Mutations in a minibinder designed against a peptidase M41 domain-containing protein

The target was a peptidase M41 domain-containing protein from Enterobacterales.

Target sequence: MSEAVIIEFSRKPLWKRSMAVHEAGHAVAAWLNGAINIEISLADEFRIAKGSSGKISDDCRAVCFHDTYNARTYILVDMIILFAGVMAEHLYSDEDPKILLKKSGRGDAVDIQKLLDEHRQSGAIEDECQALYGRAYSLSLELVKRYWWEIIALAKLTENFNYIPYNKIRSLLGMFPSMNQGFNILKELEA

Starting binder sequence: MKIIIFQFPKDEDDQKLVKPMKKSSRDRYAFYKEKPDGSIAVLIIPKSEVSLEEAKEIAKKYLS

A model of the two together, with the target as the first chain:
Amino acid sequence: MSEAVIIEFSRKPLWKRSMAVHEAGHAVAAWLNGAINIEISLADEFRIAKGSSGKISDDCRAVCFHDTYNARTYILVDMIILFAGVMAEHLYSDEDPKILLKKSGRGDAVDIQKLLDEHRQSGAIEDECQALYGRAYSLSLELVKRYWWEIIALAKLTENFNYIPYNKIRSLLGMFPSMNQGFNILKELEA
Amino acid sequence: MKIIIFQFPKDEDDQKLVKPMKKSSRDRYAFYKEKPDGSIAVLIIPKSEVSLEEAKEIAKKYLS
Repeated sequence: MSEAVIIEFSRKPLWKRSMAVHEAGHAVAAWLNGAINIEISLADEFRIAKGSSGKISDDCRAVCFHDTYNARTYILVDMIILFAGVMAEHLYSDEDPKILLKKSGRGDAVDIQKLLDEHRQSGAIEDECQALYGRAYSLSLELVKRYWWEIIALAKLTENFNYIPYNKIRSLLGMFPSMNQGFNILKELEA
Repeated sequence: MKIIIFQFPKDEDDQKLVKPMKKSSRDRYAFYKEKPDGSIAVLIIPKSEVSLEEAKEIAKKYLS
């Protein structure tokens, strides 16, 4: 039996749309990779964003906090999530992701480099780091294209609130069958 | 089964959200209707739930 759920885009926020798309990209990518405690928070006038349980991020306009249960480090997955903000923003604005990584994605670019530095310290050579970067870049773009409807639904929610707790994100994303598949997104993207 | 309907107002910035996904229908059918007032409704149906013909009948019901 069919039930219609209507997601209405009836209001236009004046300044938040690209930022909302960016954070929604992070949130959907994190969700697809098993993250919990996903929340989106806008920064205050001092560029400090606060989440639940004392979480803080500074030097930002907004942030998507999340926790991952996967104790094994999957650097590719972490990088895909970090790229997903600018990749979603790219689909919306047509702006080059490399340019976005210097603007709205500046913090994400820093974190990507930190992961690559850790990878080098574990013995990776430069060719391996370049291959990893390119792979995460391409997979993140494919992810946001595939799950665009989920991203725009969350982006619309994000436009209307300064803070979105996990229970609201879970309620929204849980409406989409694609978000309830319960599998490793790497297997889905690589198939 | 849940049927998800997006309603995009007559607003250039909101309607830009529709363009990137018109061809990304790997897992789902998407049906579009522009209404007389310039708004756009989009109905999303998972391919795993119904056949194309069933999806078309659902779209006629909800987008008519």

All structures and binding effects described here, however plausible, were computed rather than measured.

The first variant carried I3→V in the binder's first strand. The starting design, which served as the current lead, had no reliable placement on the target, so I3 had no assignable contacts. Given this mutation, the model expected diminished binding. The variant could not be placed reliably either, leaving the decline unexplained.

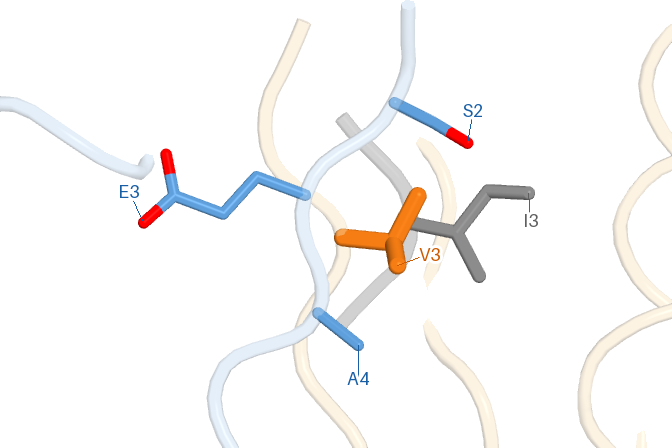
I3→V near target S2, E3 and A4, with the old side chain in gray, the new one in orange and target residues in blue. These views use one predicted model apiece and draw its polar contacts as dashes; the text goes by what most predictions agree on, which may be fewer bonds.

F6→V altered the same strand, at a residue whose contacts were equally uncertain. Versus the current lead, this variant was predicted to be the weaker binder. Valine removed an aromatic ring, but no dependable complex showed what that cost.

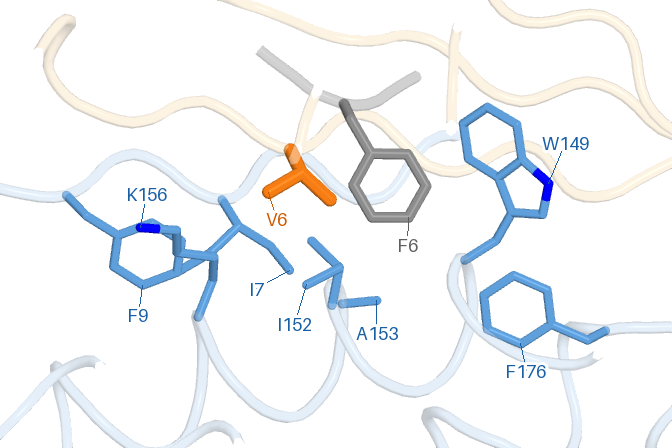
F6→V with target I7, F9, W149 and I152.

K2→D + L17→Y changed the first strand and first helix, where neither original residue had established partners. The current lead was expected to remain the better binder. The binding mode stayed unresolved, and neither mutation could be singled out.

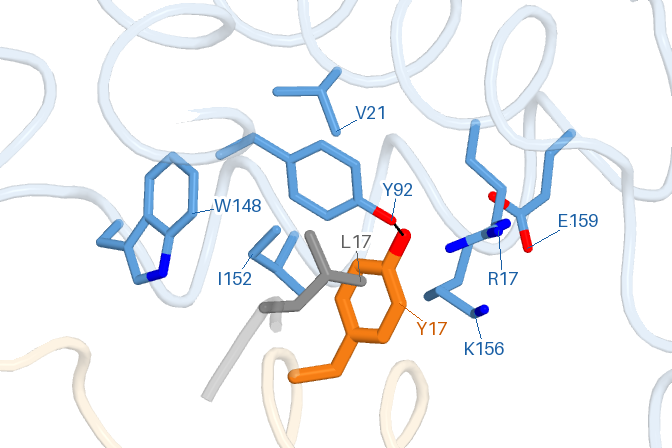
L17→Y with target R17, Y92, W148 and I152.

R28→Y replaced an arginine of unknown contacts in the second strand. It tightened the predicted hold on the target, and the variant became the current lead. The complex was now well defined: Y28 lay against target W149, P177 and S178 and hydrogen-bonded to E150 and S178. A flat ring with a polar tip probably suited this partly nonpolar patch better than a flexible, charged chain.

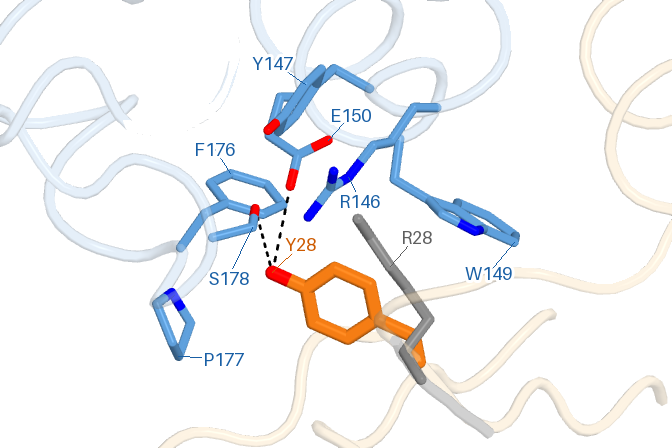
R28→Y with target W149, E150, P177 and S178.

M21→F + Y28→W replaced that tyrosine along with a first-helix methionine that touched target W149 and I152. The model expected diminished binding. F21 met target L91, K145, W148 and W149 but not I152, while W28 met W149, F176 and P177, keeping the E150 hydrogen bond but losing S178. Binder P20 also left target L91. The bulkier side chains may have fitted less well, though their effects were not separated.

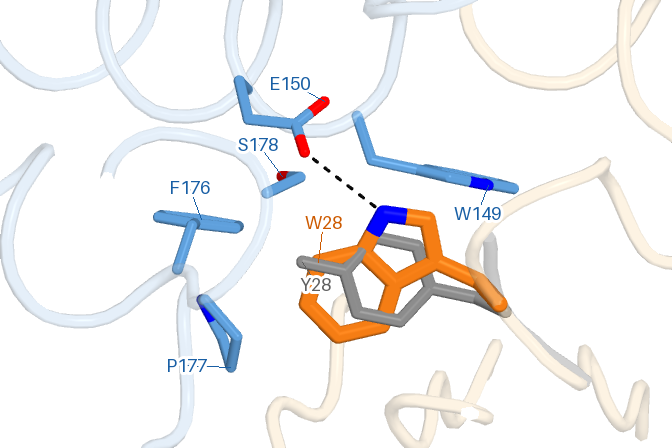
Y28→W with target W149, E150, F176, P177 and S178.

I3→V + F6→Y changed two first-strand residues. I3 had touched target S2 and paired through its backbone with E3 and V5, and F6 had rested against target I7, W149, I152 and A153. This variant was predicted to be the stronger binder and became the current lead. V3 kept the pairing without the S2 contact. Y6 exchanged target A153 for F9 and added a hydrogen bond to the W149 backbone. Either mutation, or their combination, could have supplied the gain.

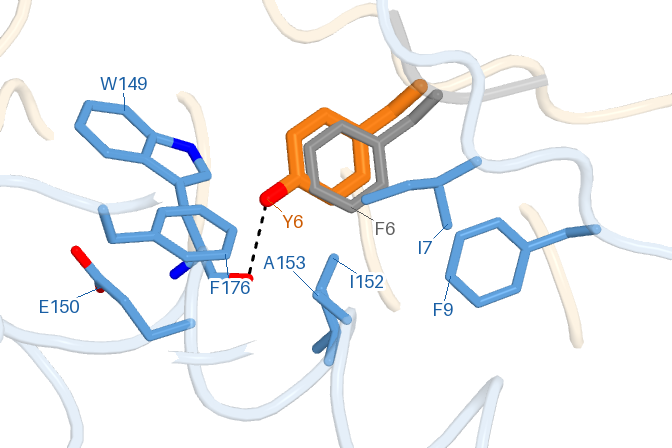
F6→Y with target I7, F9, W149, I152 and A153.

Y6→F + Q7→K removed the new hydroxyl and replaced the neighboring glutamine, which touched target I6 and E8 and paired with the backbone of I7 and F9. The variant was expected to roughly match the current lead, which was retained. F6 lost the hydrogen bond but stayed on the hydrophobic patch, and K7 reproduced the glutamine's contacts. Ring packing and backbone pairing seemed to matter more than the polar ends of these side chains.

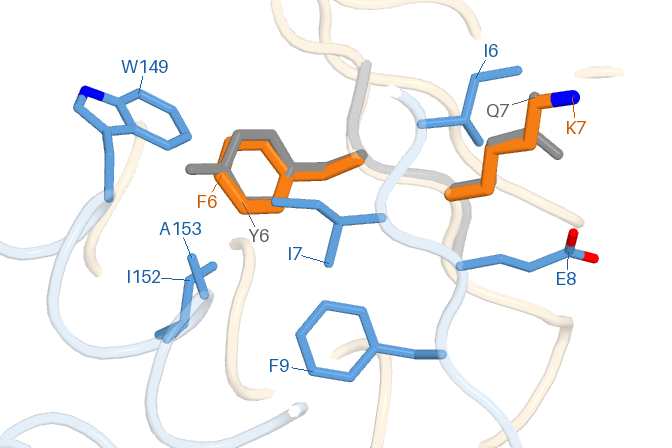
Y6→F + Q7→K with target I6, I7, E8, F9, W149 and I152.

D14→N neutralized a first-helix aspartate that touched target F9 and S10 and formed a salt bridge with R17. The predicted hold became tighter, and this variant took over as the current lead. N14 hydrogen-bonded to target R17 and to the backbone of S10, while binder Y6 regained target A153. An amide can donate as well as accept hydrogen bonds, which may have suited this site better than a charge.

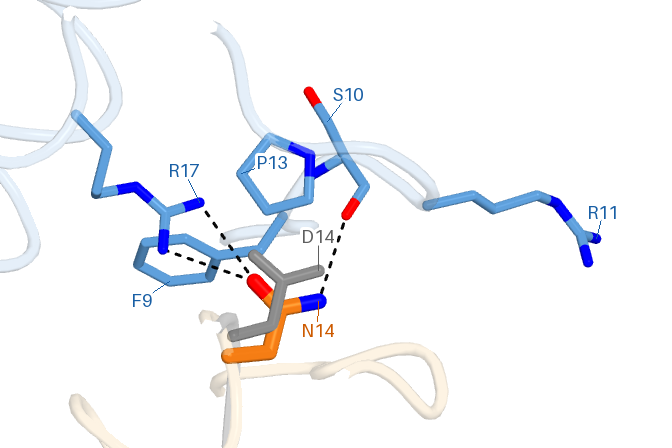
D14→N with target F9, S10, R11 and R17.

In K2→P + Q7→K, the original K2 touched target V5, and Q7 lay along target I6 to F9 as before. The model expected essentially unaltered binding, and the current lead stood. Both new residues kept those contacts, although binder V3 lost its backbone bond to target E3 and binder L17 left target I152. The strand apparently tolerated some loosening near its start.

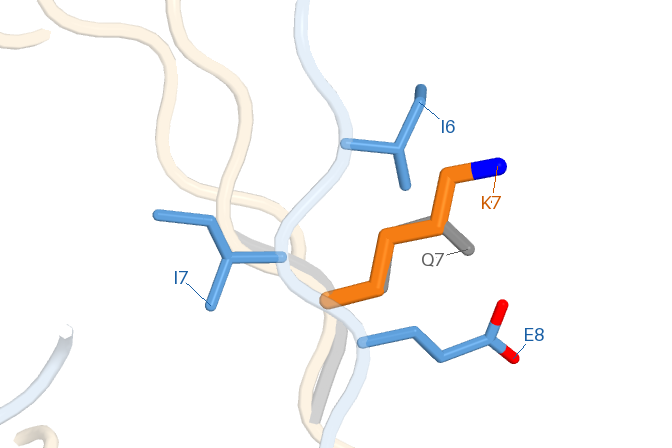
Q7→K with target I6, I7 and E8.

Y28→E replaced the ring that, in the current lead, rested on target P177 and S178 and hydrogen-bonded to S178. This variant was predicted to be a much weaker binder. E28 lost those contacts and placed a negative charge near target E150, and binder F8, D13 and R26 also lost contacts. Repulsion probably compounded the loss of aromatic packing.

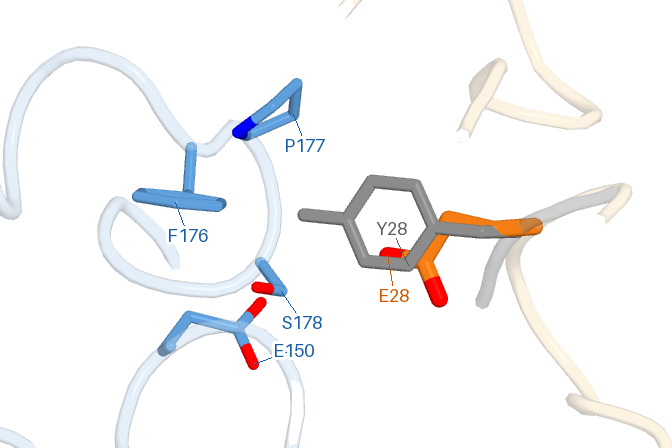
Y28→E with target E150, P177 and S178.

D11→P + K16→M changed a loop residue touching target P13 and a first-helix residue touching target Y92. The current lead was expected to remain by far the better binder. The variant could no longer be placed reliably on the target. Proline may have distorted the loop leading into the helix, or the lysine may have been needed; the pair did not distinguish these possibilities.

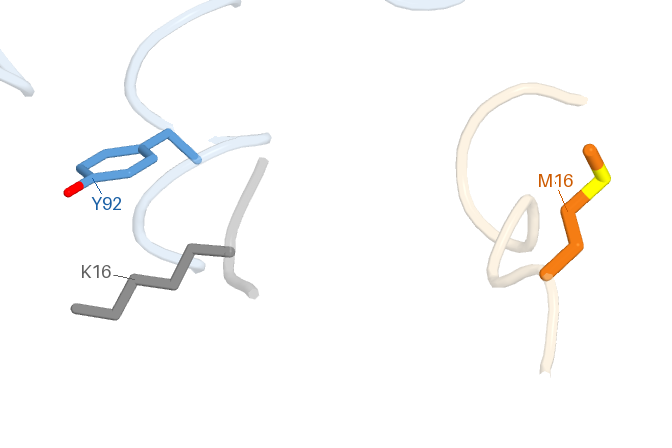
K16→M with target Y92, shown with the variant laid onto the earlier design's pose.

F8→Y + I44→V altered a first-strand ring lying against target F9 and I152 and a third-strand residue lying against target W149. The predicted hold became much looser. V44 still reached W149, but Y8 only grazed F9 and lost I152, and binder P9, D13 and L17 also lost contacts. A hydroxyl may have been poorly accommodated in this nonpolar site, although F8→Y was not tested alone.

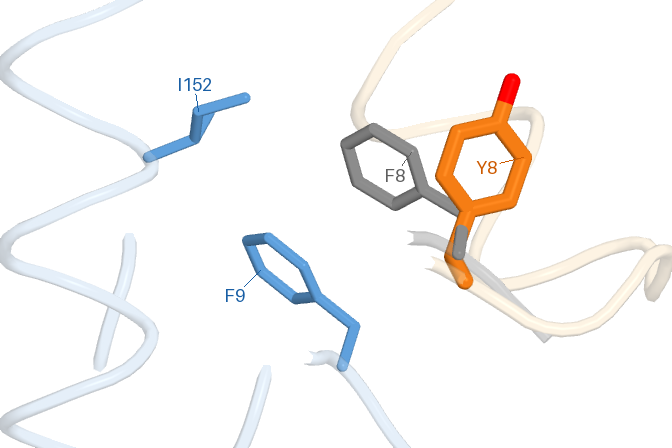
F8→Y with target F9 and I152.

Q7→K + P20→A changed the glutamine beside target I6 and E8 and a first-helix proline touching target L91 and W148. The model expected greatly diminished binding. Both replacements kept their partners, so the local contacts did not explain the drop, though binder F8 left target I152 and binder K2 left target V5. The earlier tolerance of Q7→K cast suspicion on P20→A, perhaps through altered helix geometry, without isolating it.

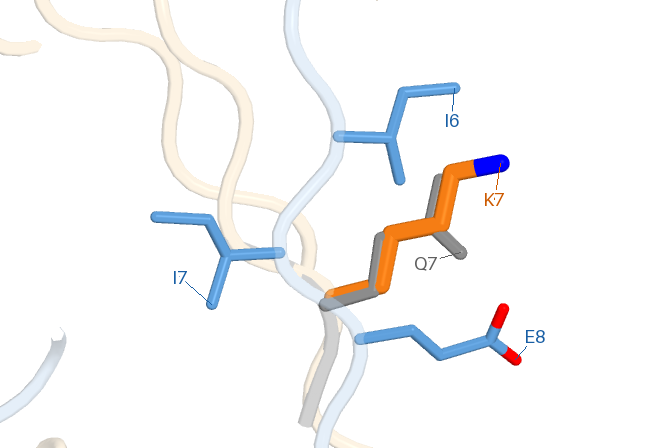
Q7→K with target I6, I7 and E8.

Y6→F was next made alone, at a tyrosine that contacted target I7, W149, I152 and A153 and hydrogen-bonded to the W149 backbone. The variant was predicted to be about as good a binder as the current lead, which was kept. F6 lost the hydrogen bond but retained the packing and also reached target F9 and F176. The hydroxyl thus appeared dispensable and was unlikely to explain the gain from I3→V + F6→Y by itself.

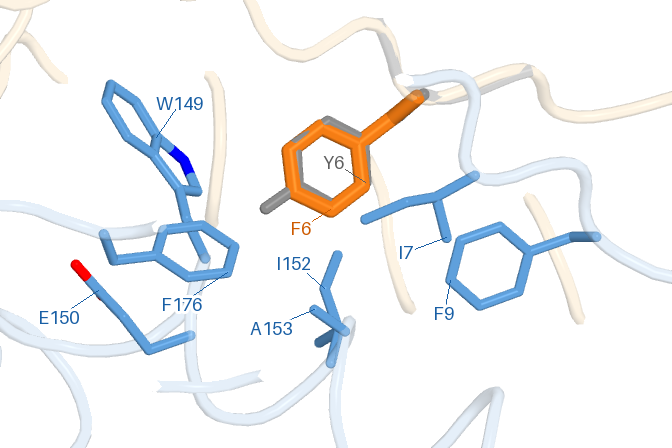
Y6→F with target I7, F9, W149, I152, A153 and F176.

I4→S replaced a first-strand isoleucine seated against target I7 and F176. The current lead was expected to outperform this variant by a wide margin. S4 made only glancing contact with target V5 and F176, and binder D13, S25 and D27 lost contacts as well. The small, polar serine probably left a hydrophobic space unfilled beside the paired strands.

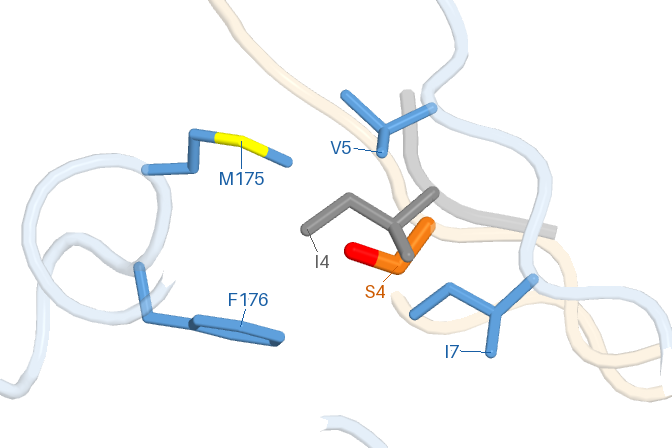
I4→S with target V5, I7 and F176.

S24→W enlarged a loop residue that only brushed target W149. It left the predicted hold about as it was, and the current lead was unchanged. W24 settled against target K145, while at target W149 binder V42 gained a contact and binder S25 lost one. The position seemed peripheral, with room for bulk but little to gain from it.

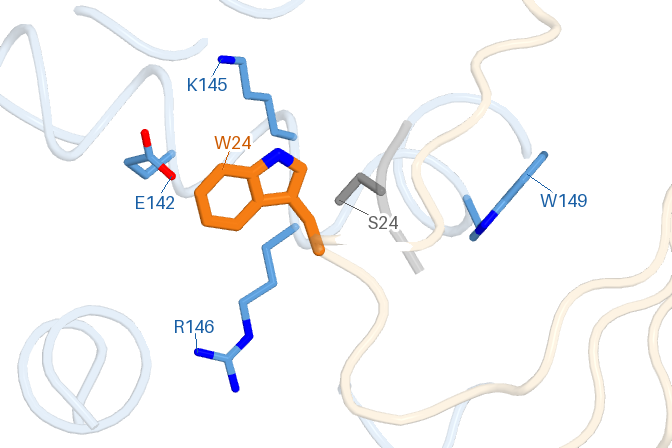
S24→W with target K145 and W149.

M21→F, this time alone, replaced the methionine on target W149 and I152. The model expected roughly unaltered binding, and the mutation was not carried forward. F21 shifted to target K145 and W148, while binder F8 and V42 picked up W149, possibly compensating. This suggested that Y28→W had been the costlier half of M21→F + Y28→W, although that pair was tested on an earlier lead.

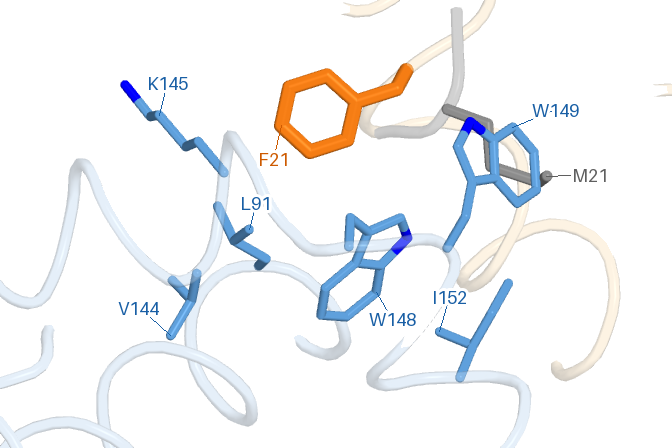
M21→F with target K145, W148, W149 and I152.

K16→P replaced the first-helix lysine that rested on target Y92. Versus the current lead, the variant was predicted to be a far weaker binder, and it had no dependable binding mode. Proline lacks a backbone amide hydrogen and may have disrupted the helix. Because the K16→M variant had also lost its placement, albeit alongside D11→P, a need for lysine itself remained possible.

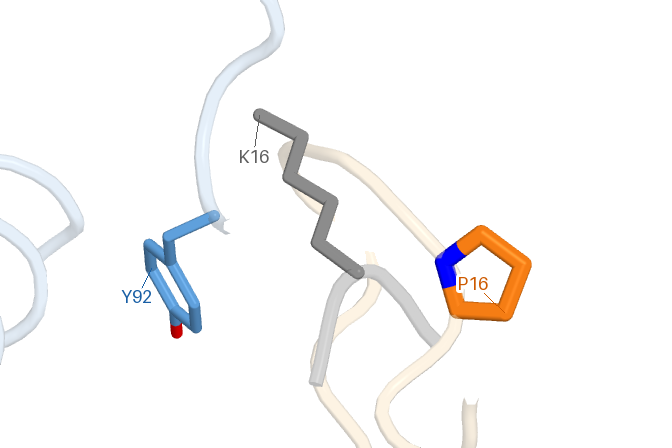
K16→P with target Y92.

The best design overall carried I3→V + F6→Y + D14→N + R28→Y. It had a well-defined modelled interface and was predicted to bind far better than the starting design.

Final binder sequence: MKVIIYQFPKDEDNQKLVKPMKKSSRDYYAFYKEKPDGSIAVLIIPKSEVSLEEAKEIAKKYLS

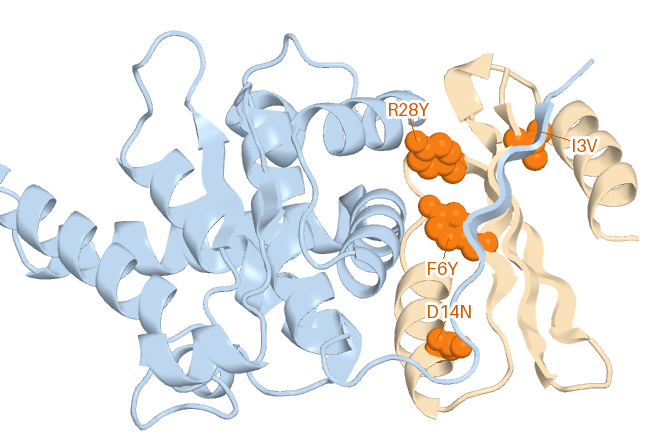
The final complex, with the target in pale blue, the binder in pale orange and side chains differing from the start as orange spheres.

The predictions favored a binder whose first strand paired with the backbone of target E3 to F9 while covering the adjacent nonpolar surface. That meant a hydrophobic side chain at binder position 4, against target I7 and F176, and either phenylalanine or tyrosine at position 6, against target I7, W149 and I152. Phenylalanine appeared the safer choice at position 8. Tyrosine was preferred at position 28, on target P177 and S178, and a neutral amide at position 14, between target S10 and R17. Binder positions 2, 7, 21 and 24 tolerated the substitutions proline, lysine, phenylalanine and tryptophan, respectively, without clear benefit.

The predictions disfavored a small polar residue at binder position 4, an acid at position 28 near target E150, and proline at position 16, where lysine lay against target Y92. On the less certain evidence of paired mutations, they also favored leaving binder D11, P20 and I44 in place and avoiding tryptophan at position 28.